Student: The target is a Brix domain-containing ribosomal biogenesis protein from unclassified Candidatus Micrarchaeota, and the binder is a 93-residue minibinder.

Target sequence: MLFVTTSRKPGALTRKLSRWMGRFLGDCDNRGKSPLGDMVERARKKGYKRLLLVYEKNGNPAELVFYEGDWLEPSVAIDGIRWNETKGKRVPHAAFVQAMDEAGEKIAELFALEEPEGGAVKIKASADRISFEYEGESVGPVLKTRLVENGGTTVD

Starting design: MARLRLDEYDPERQREAAAELLSERLGAPVDAEDVDVDSAPVSDGGKEKDELGVEAEVEEDGEPWVYFLFLYFDEDGDLEEEEPIERVRAADM

A model of the two together, with the target as the first chain:
Amino acid sequence: MLFVTTSRKPGALTRKLSRWMGRFLGDCDNRGKSPLGDMVERARKKGYKRLLLVYEKNGNPAELVFYEGDWLEPSVAIDGIRWNETKGKRVPHAAFVQAMDEAGEKIAELFALEEPEGGAVKIKASADRISFEYEGESVGPVLKTRLVENGGTTVD
Amino acid sequence: MARLRLDEYDPERQREAAAELLSERLGAPVDAEDVDVDSAPVSDGGKEKDELGVEAEVEEDGEPWVYFLFLYFDEDGDLEEEEPIERVRAADM
Repeated sequence: MLFVTTSRKPGALTRKLSRWMGRFLGDCDNRGKSPLGDMVERARKKGYKRLLLVYEKNGNPAELVFYEGDWLEPSVAIDGIRWNETKGKRVPHAAFVQAMDEAGEKIAELFALEEPEGGAVKIKASADRISFEYEGESVGPVLKTRLVENGGTTVD
Repeated sequence: MARLRLDEYDPERQREAAAELLSERLGAPVDAEDVDVDSAPVSDGGKEKDELGVEAEVEEDGEPWVYFLFLYFDEDGDLEEEEPIERVRAADM
């Protein structure tokens, strides 16, 4: 389970992505103007060890970064998003990563999700893409991605 | 004016109420069929709140835009807080 939030003062598309992912990863918390330390404490109080943060560039989602005691590596740069969502499709509050290649295995380690016994969103992860699947159908956005070893976006 | 409620069971009524609210905020008509409404429990300041996300495609000067409005409701289901409206070009989504 992941505690999902954003960079500070997020734009609408960053909010949209973080809310989407929170539906099956764990909790989504509105960042507002809160510093990282406040978000970490909120996550801890709810029993989460790891945070997923959606960071922006020029008001658009640009990076997925993971935090557990410190920033984890790699981060995941978002180079593009195709929002062709499946309207009306409900998803369970459970997910796991299906690694499609070696880069996908690193992404699976970042999410650190155990495959649940019931229905779950399958997060398909590869060197250049993250997508979401449920019951054999594409659900949610398709993220064009790449791994970045030095963290990329600074946190505040 | 139609009352947008978090606990509305009928999706069409919810979209209609959201369209009326957004029309009022924009000063321009918004068709309910162009509105998508999504509810989710969201934490804010460590406090659980129910958030309603309203998103609508609206044509302006021959170009489609997508507007976003995020709303928060109290325990009685009444609108407590709303964020400033944002928009993006549909082509940029």

How does this design sit on the target?

Tutor: Every structure and binding outcome we discuss is predicted computationally, not measured. The binder lays its strands against a positively charged surface. Its Asp38 forms salt bridges with target Arg19 and Arg23, its Glu51 with target Arg15 and Arg19, its Glu55 with target Lys16, and its Glu83 with target Arg15. Binder Phe68 and Phe70 rest on the helix bearing target Ala12, while binder Val42 and Ser43 meet the target loop from Cys28 to Asn30. This design is our initial reference, the best so far, against which a candidate is judged.

Student: What does the mutation F68V, in the binder's third strand, do?

Tutor: It is predicted to impair binding. Phe68 lies against target Ala12 and Leu13, whereas valine reaches only Ala12. The smaller side chain probably leaves this hydrophobic patch less well covered.

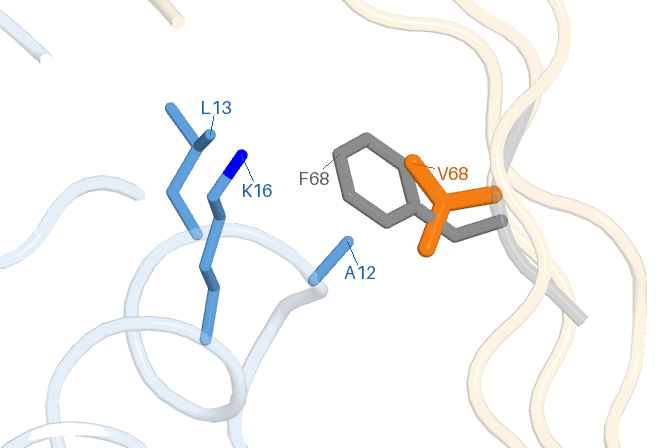
F68V near target Ala12, Leu13 and Lys16, with the old side chain gray, the new one orange and target residues blue. Here and below, any dashes link polar atoms that lie close in one sampled model; only those that persist from model to model count as bonds in the text.

Student: And leucine there, F68L?

Tutor: This candidate is also expected to reduce affinity. Leucine is longer than valine, yet it too keeps target Ala12 and misses Leu13. Being hydrophobic seems insufficient without the ring's reach.

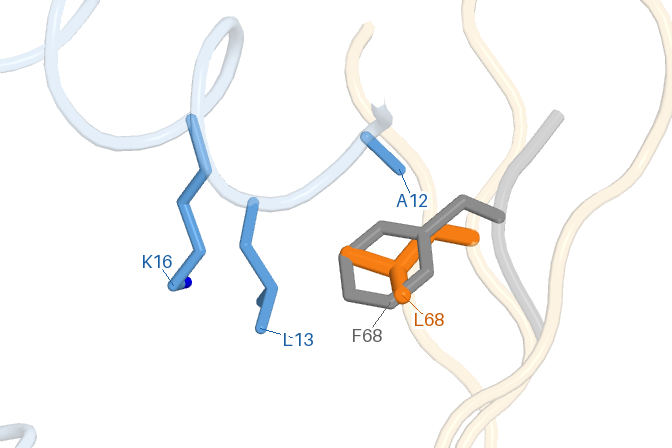
F68L beside target Ala12, Leu13 and Lys16.

Student: How about F70M, along the same strand?

Tutor: The prediction is impaired binding. Phe70 spans target Ala12, Arg15 and Arg19, and methionine retains only the arginines. Arginine offers a flat head and a hydrocarbon stem, which a broad ring may cover better than a flexible chain does.

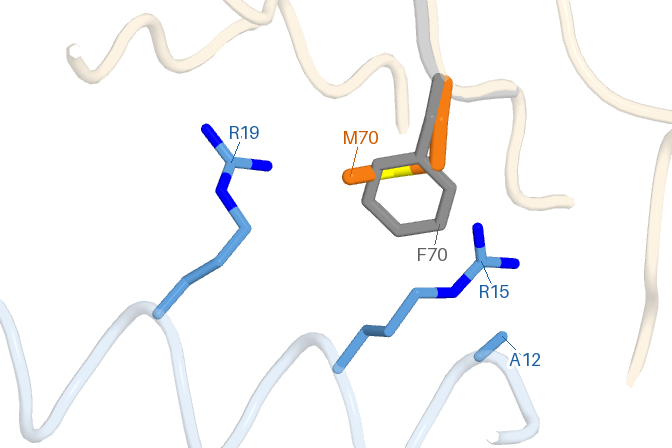
F70M with target Ala12, Arg15 and Arg19.

Student: What happens with F70L?

Tutor: Affinity is expected to fall. Of the ring's target partners, leucine holds on to Arg15 alone, giving up Ala12 and Arg19. New hydrogen bonds to the target loop appear elsewhere, but apparently do not compensate.

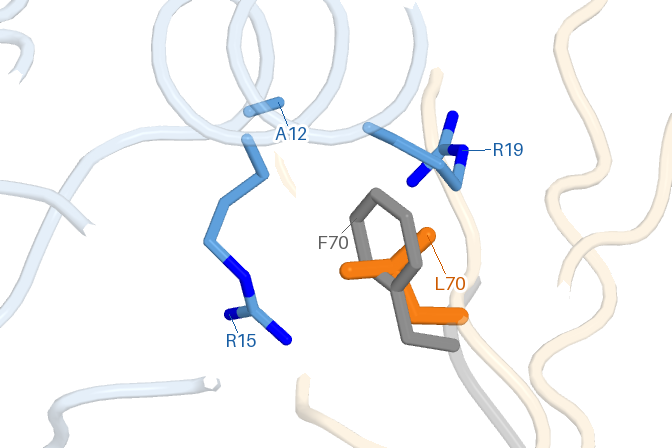
F70L alongside target Ala12, Arg15 and Arg19.

Student: In the binder's first strand, how does S43R fare?

Tutor: It is predicted to impair binding severely. Ser43 makes backbone-to-backbone hydrogen bonds with target Cys28 and Asn30, and also hydrogen-bonds to target Lys46. With arginine, the binder cannot be placed reliably, so its new contacts are unknown. A bulky positive residue plausibly suits neither the close backbone approach nor the nearby lysine.

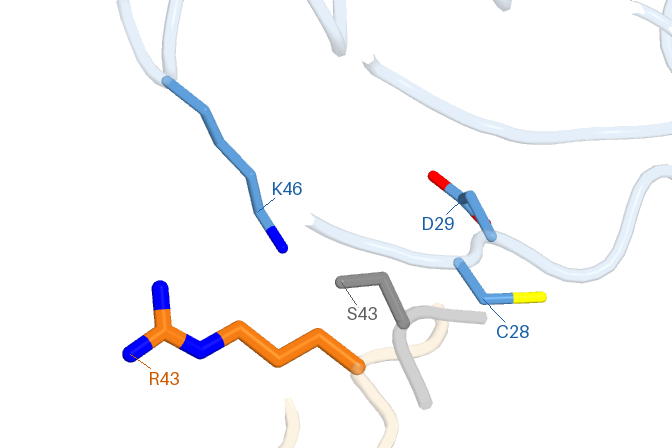
S43R laid onto the reference pose, with target Cys28, Asp29 and Lys46.

Student: What about E55W, in the second strand?

Tutor: Reduced affinity is expected. Tryptophan leans on target Lys16 but cannot replace glutamate's salt bridge to it. Binder Asp38 also loses its bridge to target Arg19, and fresh contacts around target Thr86 to Arg90 do not seem to repay these losses.

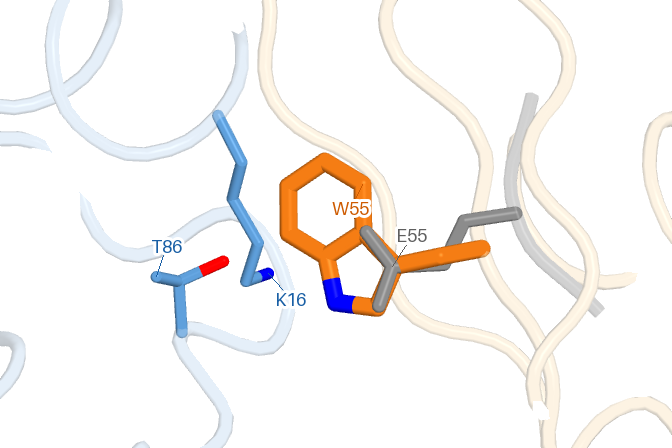
E55W with target Lys16 and Thr86.

Student: Back in the third strand, what does F70I give?

Tutor: Isoleucine is predicted to impair binding. Like leucine, it touches target Arg15 but neither Ala12 nor Arg19. All three replacements cover less of the helix, suggesting that phenylalanine's shape matters here.

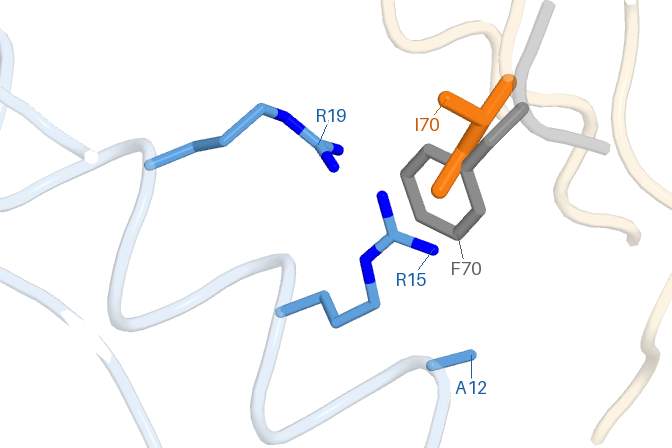
F70I near target Ala12, Arg15 and Arg19.

Student: And the mutation E55Y?

Tutor: It is expected to reduce affinity. Tyrosine rests against target Lys16 where glutamate forms a salt bridge, and binder Val42 slips off target Asn30. As with tryptophan, an aromatic contact appears a poor trade for the charge pair.

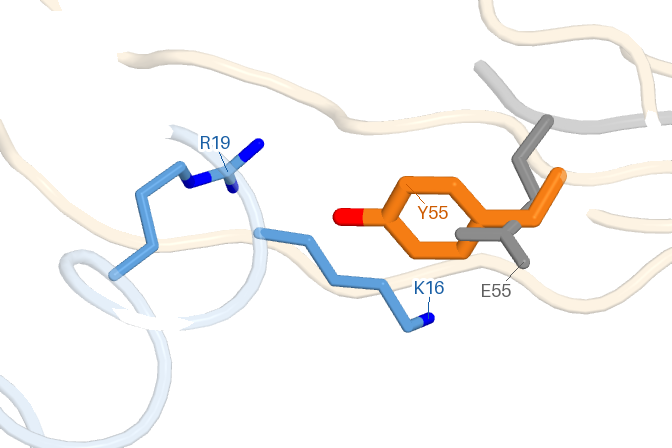
E55Y beside target Lys16 and Arg19.

Student: What comes of D38L, in the first strand?

Tutor: A large drop in affinity is predicted. Leucine still touches target Arg19 and Arg23, but the salt bridges and the backbone hydrogen bond to Arg19 disappear. Binder Ser43 also loses its backbone pairing with the target loop, so the disturbance seems to spread along the strand.

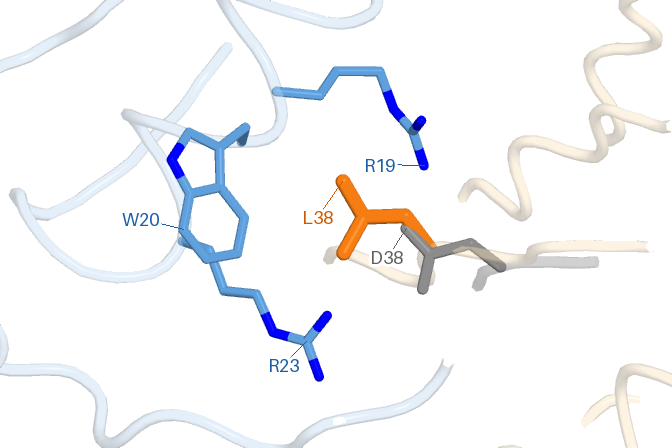
D38L with target Arg19, Trp20 and Arg23.

Student: How does E51R, in the second strand, compare with the reference?

Tutor: It is expected to reduce affinity sharply. Glu51 bridges target Arg15 and Arg19, while the arginine candidate yields no trustworthy bound arrangement. The likely cause is repulsion, with a positive side chain now facing two others.

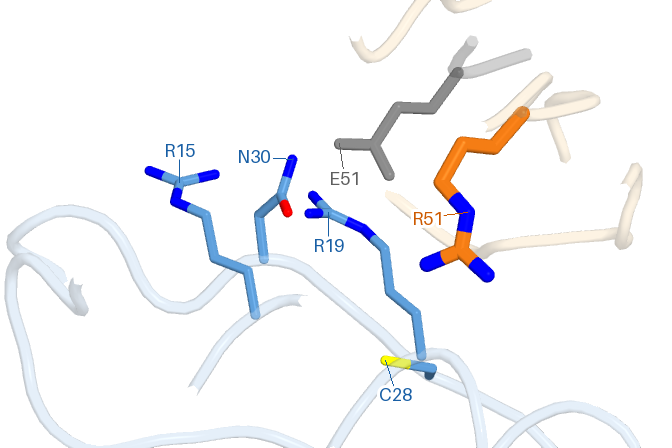
E51R with target Arg15, Arg19, Cys28 and Asn30.

Student: And E55R?

Tutor: Binding is predicted to be greatly impaired. Again the model settles on no dependable placement. Arginine removes the acid that pairs with target Lys16 and presumably turns that attraction into repulsion.

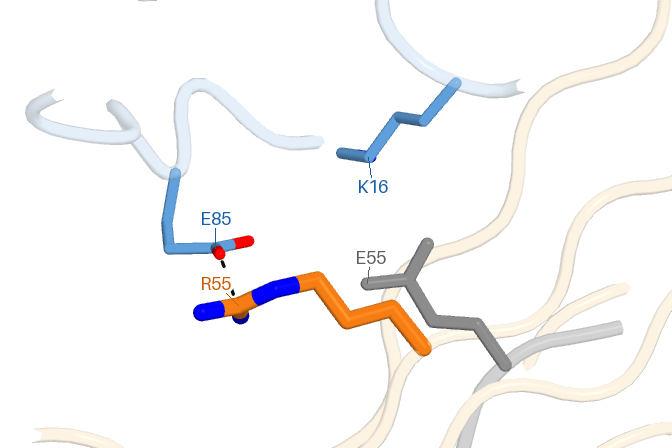
E55R with target Lys16 and Glu85.

Student: What is the effect of V42A, in the first strand?

Tutor: This mutation is predicted to impair binding markedly. Valine nestles against target Asp29 and Asn30, but alanine makes no lasting contact. The binder shifts, and its Ser43 loses the backbone bonds to target Cys28 and Asn30. Valine favors strand geometry, so it may both supply packing and hold its neighbor in position.

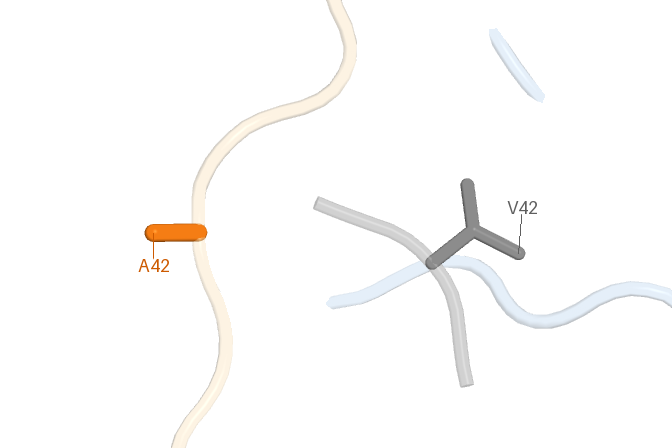
V42A with the old binder laid onto the new pose and no target residue close enough to draw.

Student: What about A40K, on that same strand?

Tutor: Affinity is expected to stay about the same. Alanine only grazes target Arg19, whereas lysine lies along Arg19 and Cys28 and hydrogen-bonds to the Cys28 backbone. However, binder Ser43 loses its pairing with the target loop, so gain and loss may cancel. The starting design remains the reference, with no mutation carried forward so far.

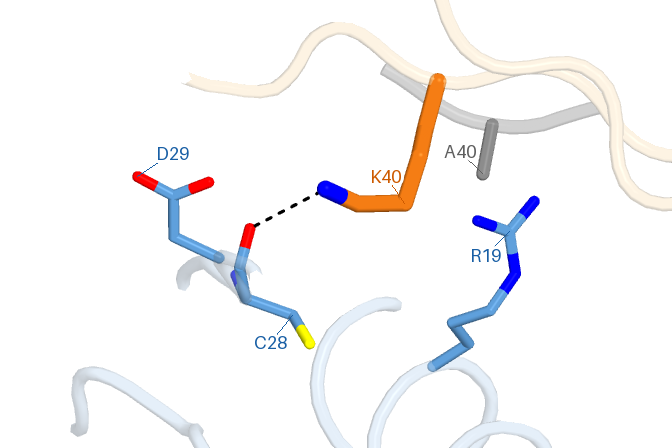
A40K near target Arg19, Cys28 and Asp29.

Student: How does E83D, in a binder loop, turn out?

Tutor: It is predicted to improve binding, and this candidate becomes the reference. The shorter acid keeps the salt bridge to target Arg15. Elsewhere, binder Asp44 and Glu51 gain hydrogen bonds to target Asn30, and binder Ser43 swaps its bond to target Lys46 for one to Asp29. The interface may settle more snugly, but such bonds also appear in weaker candidates, so the contacts do not fully explain the gain.

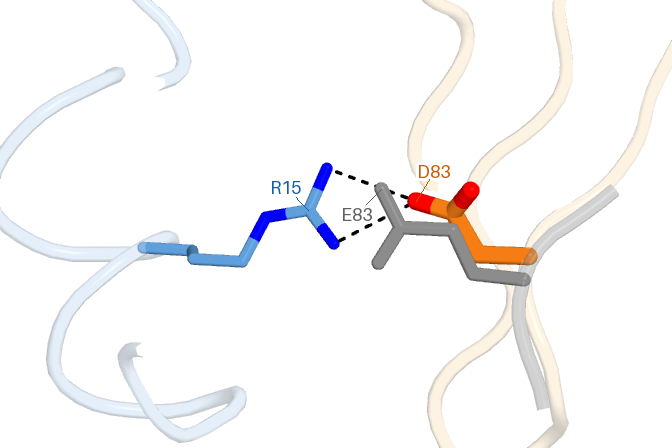
E83D beside target Arg15.

Student: With E83D in place, what does D38N do?

Tutor: It is expected to reduce affinity substantially. Asparagine is nearly the same size as aspartate and hydrogen-bonds to target Arg19 and Arg23, but forms no salt bridges. Binder Val42 and Asp44 also lose contacts with target Asn30. Taken with the leucine result, this points to the negative charge itself being important.

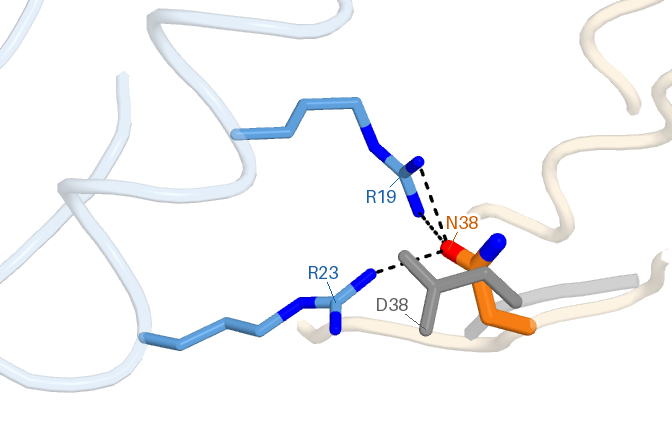
D38N with target Arg19 and Arg23.

Student: And A40M, added to the E83D reference?

Tutor: Methionine is expected to enhance affinity, and it is carried forward with E83D. Where alanine scarcely meets target Arg19, methionine fits against target Arg19, Arg23 and Cys28. Binder Phe70 loses touch with target Ala12, but binder Ser43 keeps the loop pairing that the lysine candidate gives up. A long, uncharged side chain probably fills this space without adding positive charge beside the arginines.

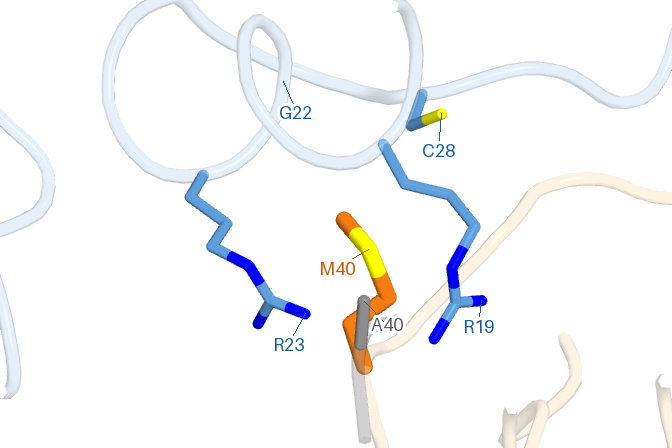
A40M with target Arg19, Gly22, Arg23 and Cys28.

Student: On that reference, what follows from E55M?

Tutor: It is predicted to impair binding strongly, so the reference stands. Glu55 both lies against target Lys16 and pairs with its charge, while methionine hardly reaches it. Binder Asp38 also loses its bonds to target Arg19, and binder Met40 comes away from target Arg23. Every replacement of Glu55 removes the acid, which is the likeliest shared cost.

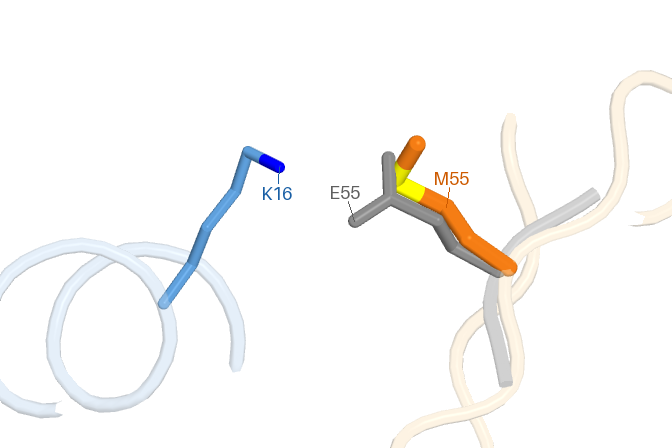
E55M near target Lys16.

Student: Which design is best overall?

Tutor: The one carrying A40M and E83D, which is predicted to bind far better than the start and has a confidently modelled interface.

Final design: MARLRLDEYDPERQREAAAELLSERLGAPVDAEDVDVDSMPVSDGGKEKDELGVEAEVEEDGEPWVYFLFLYFDEDGDLEEEDPIERVRAADM

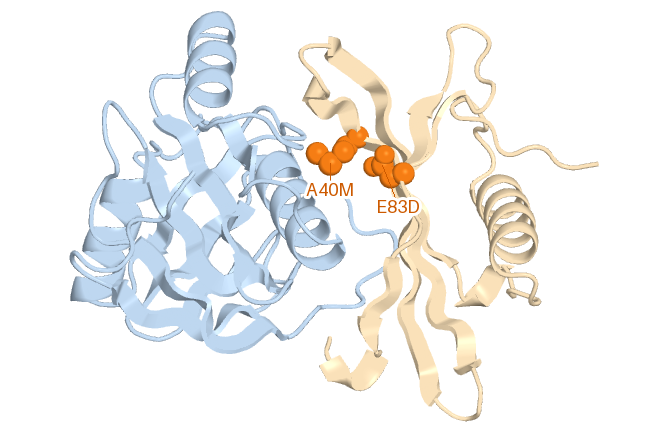
The whole final complex, with the target pale blue, the binder pale orange and the side chains of binder Met40 and Asp83 as orange spheres.

Student: So what does this target want from a binder?

Tutor: The predictions favor acids facing its basic side chains: binder Asp38 for target Arg19 and Arg23, binder Glu51 for target Arg15 and Arg19, and binder Glu55 for target Lys16. At binder position 83, they prefer aspartate to glutamate as a partner for target Arg15.

They also favor broad packing among those charges, with phenylalanine at binder positions 68 and 70 covering the helix and methionine at 40 reaching the arginines and target Cys28. Binder Val42 and Ser43 appear to secure the backbone pairing with the target loop.

The changes they disfavor are neutralizing or reversing the interface acids, exchanging the rings for aliphatic side chains, shrinking binder Val42, and putting a large positive residue at binder position 43.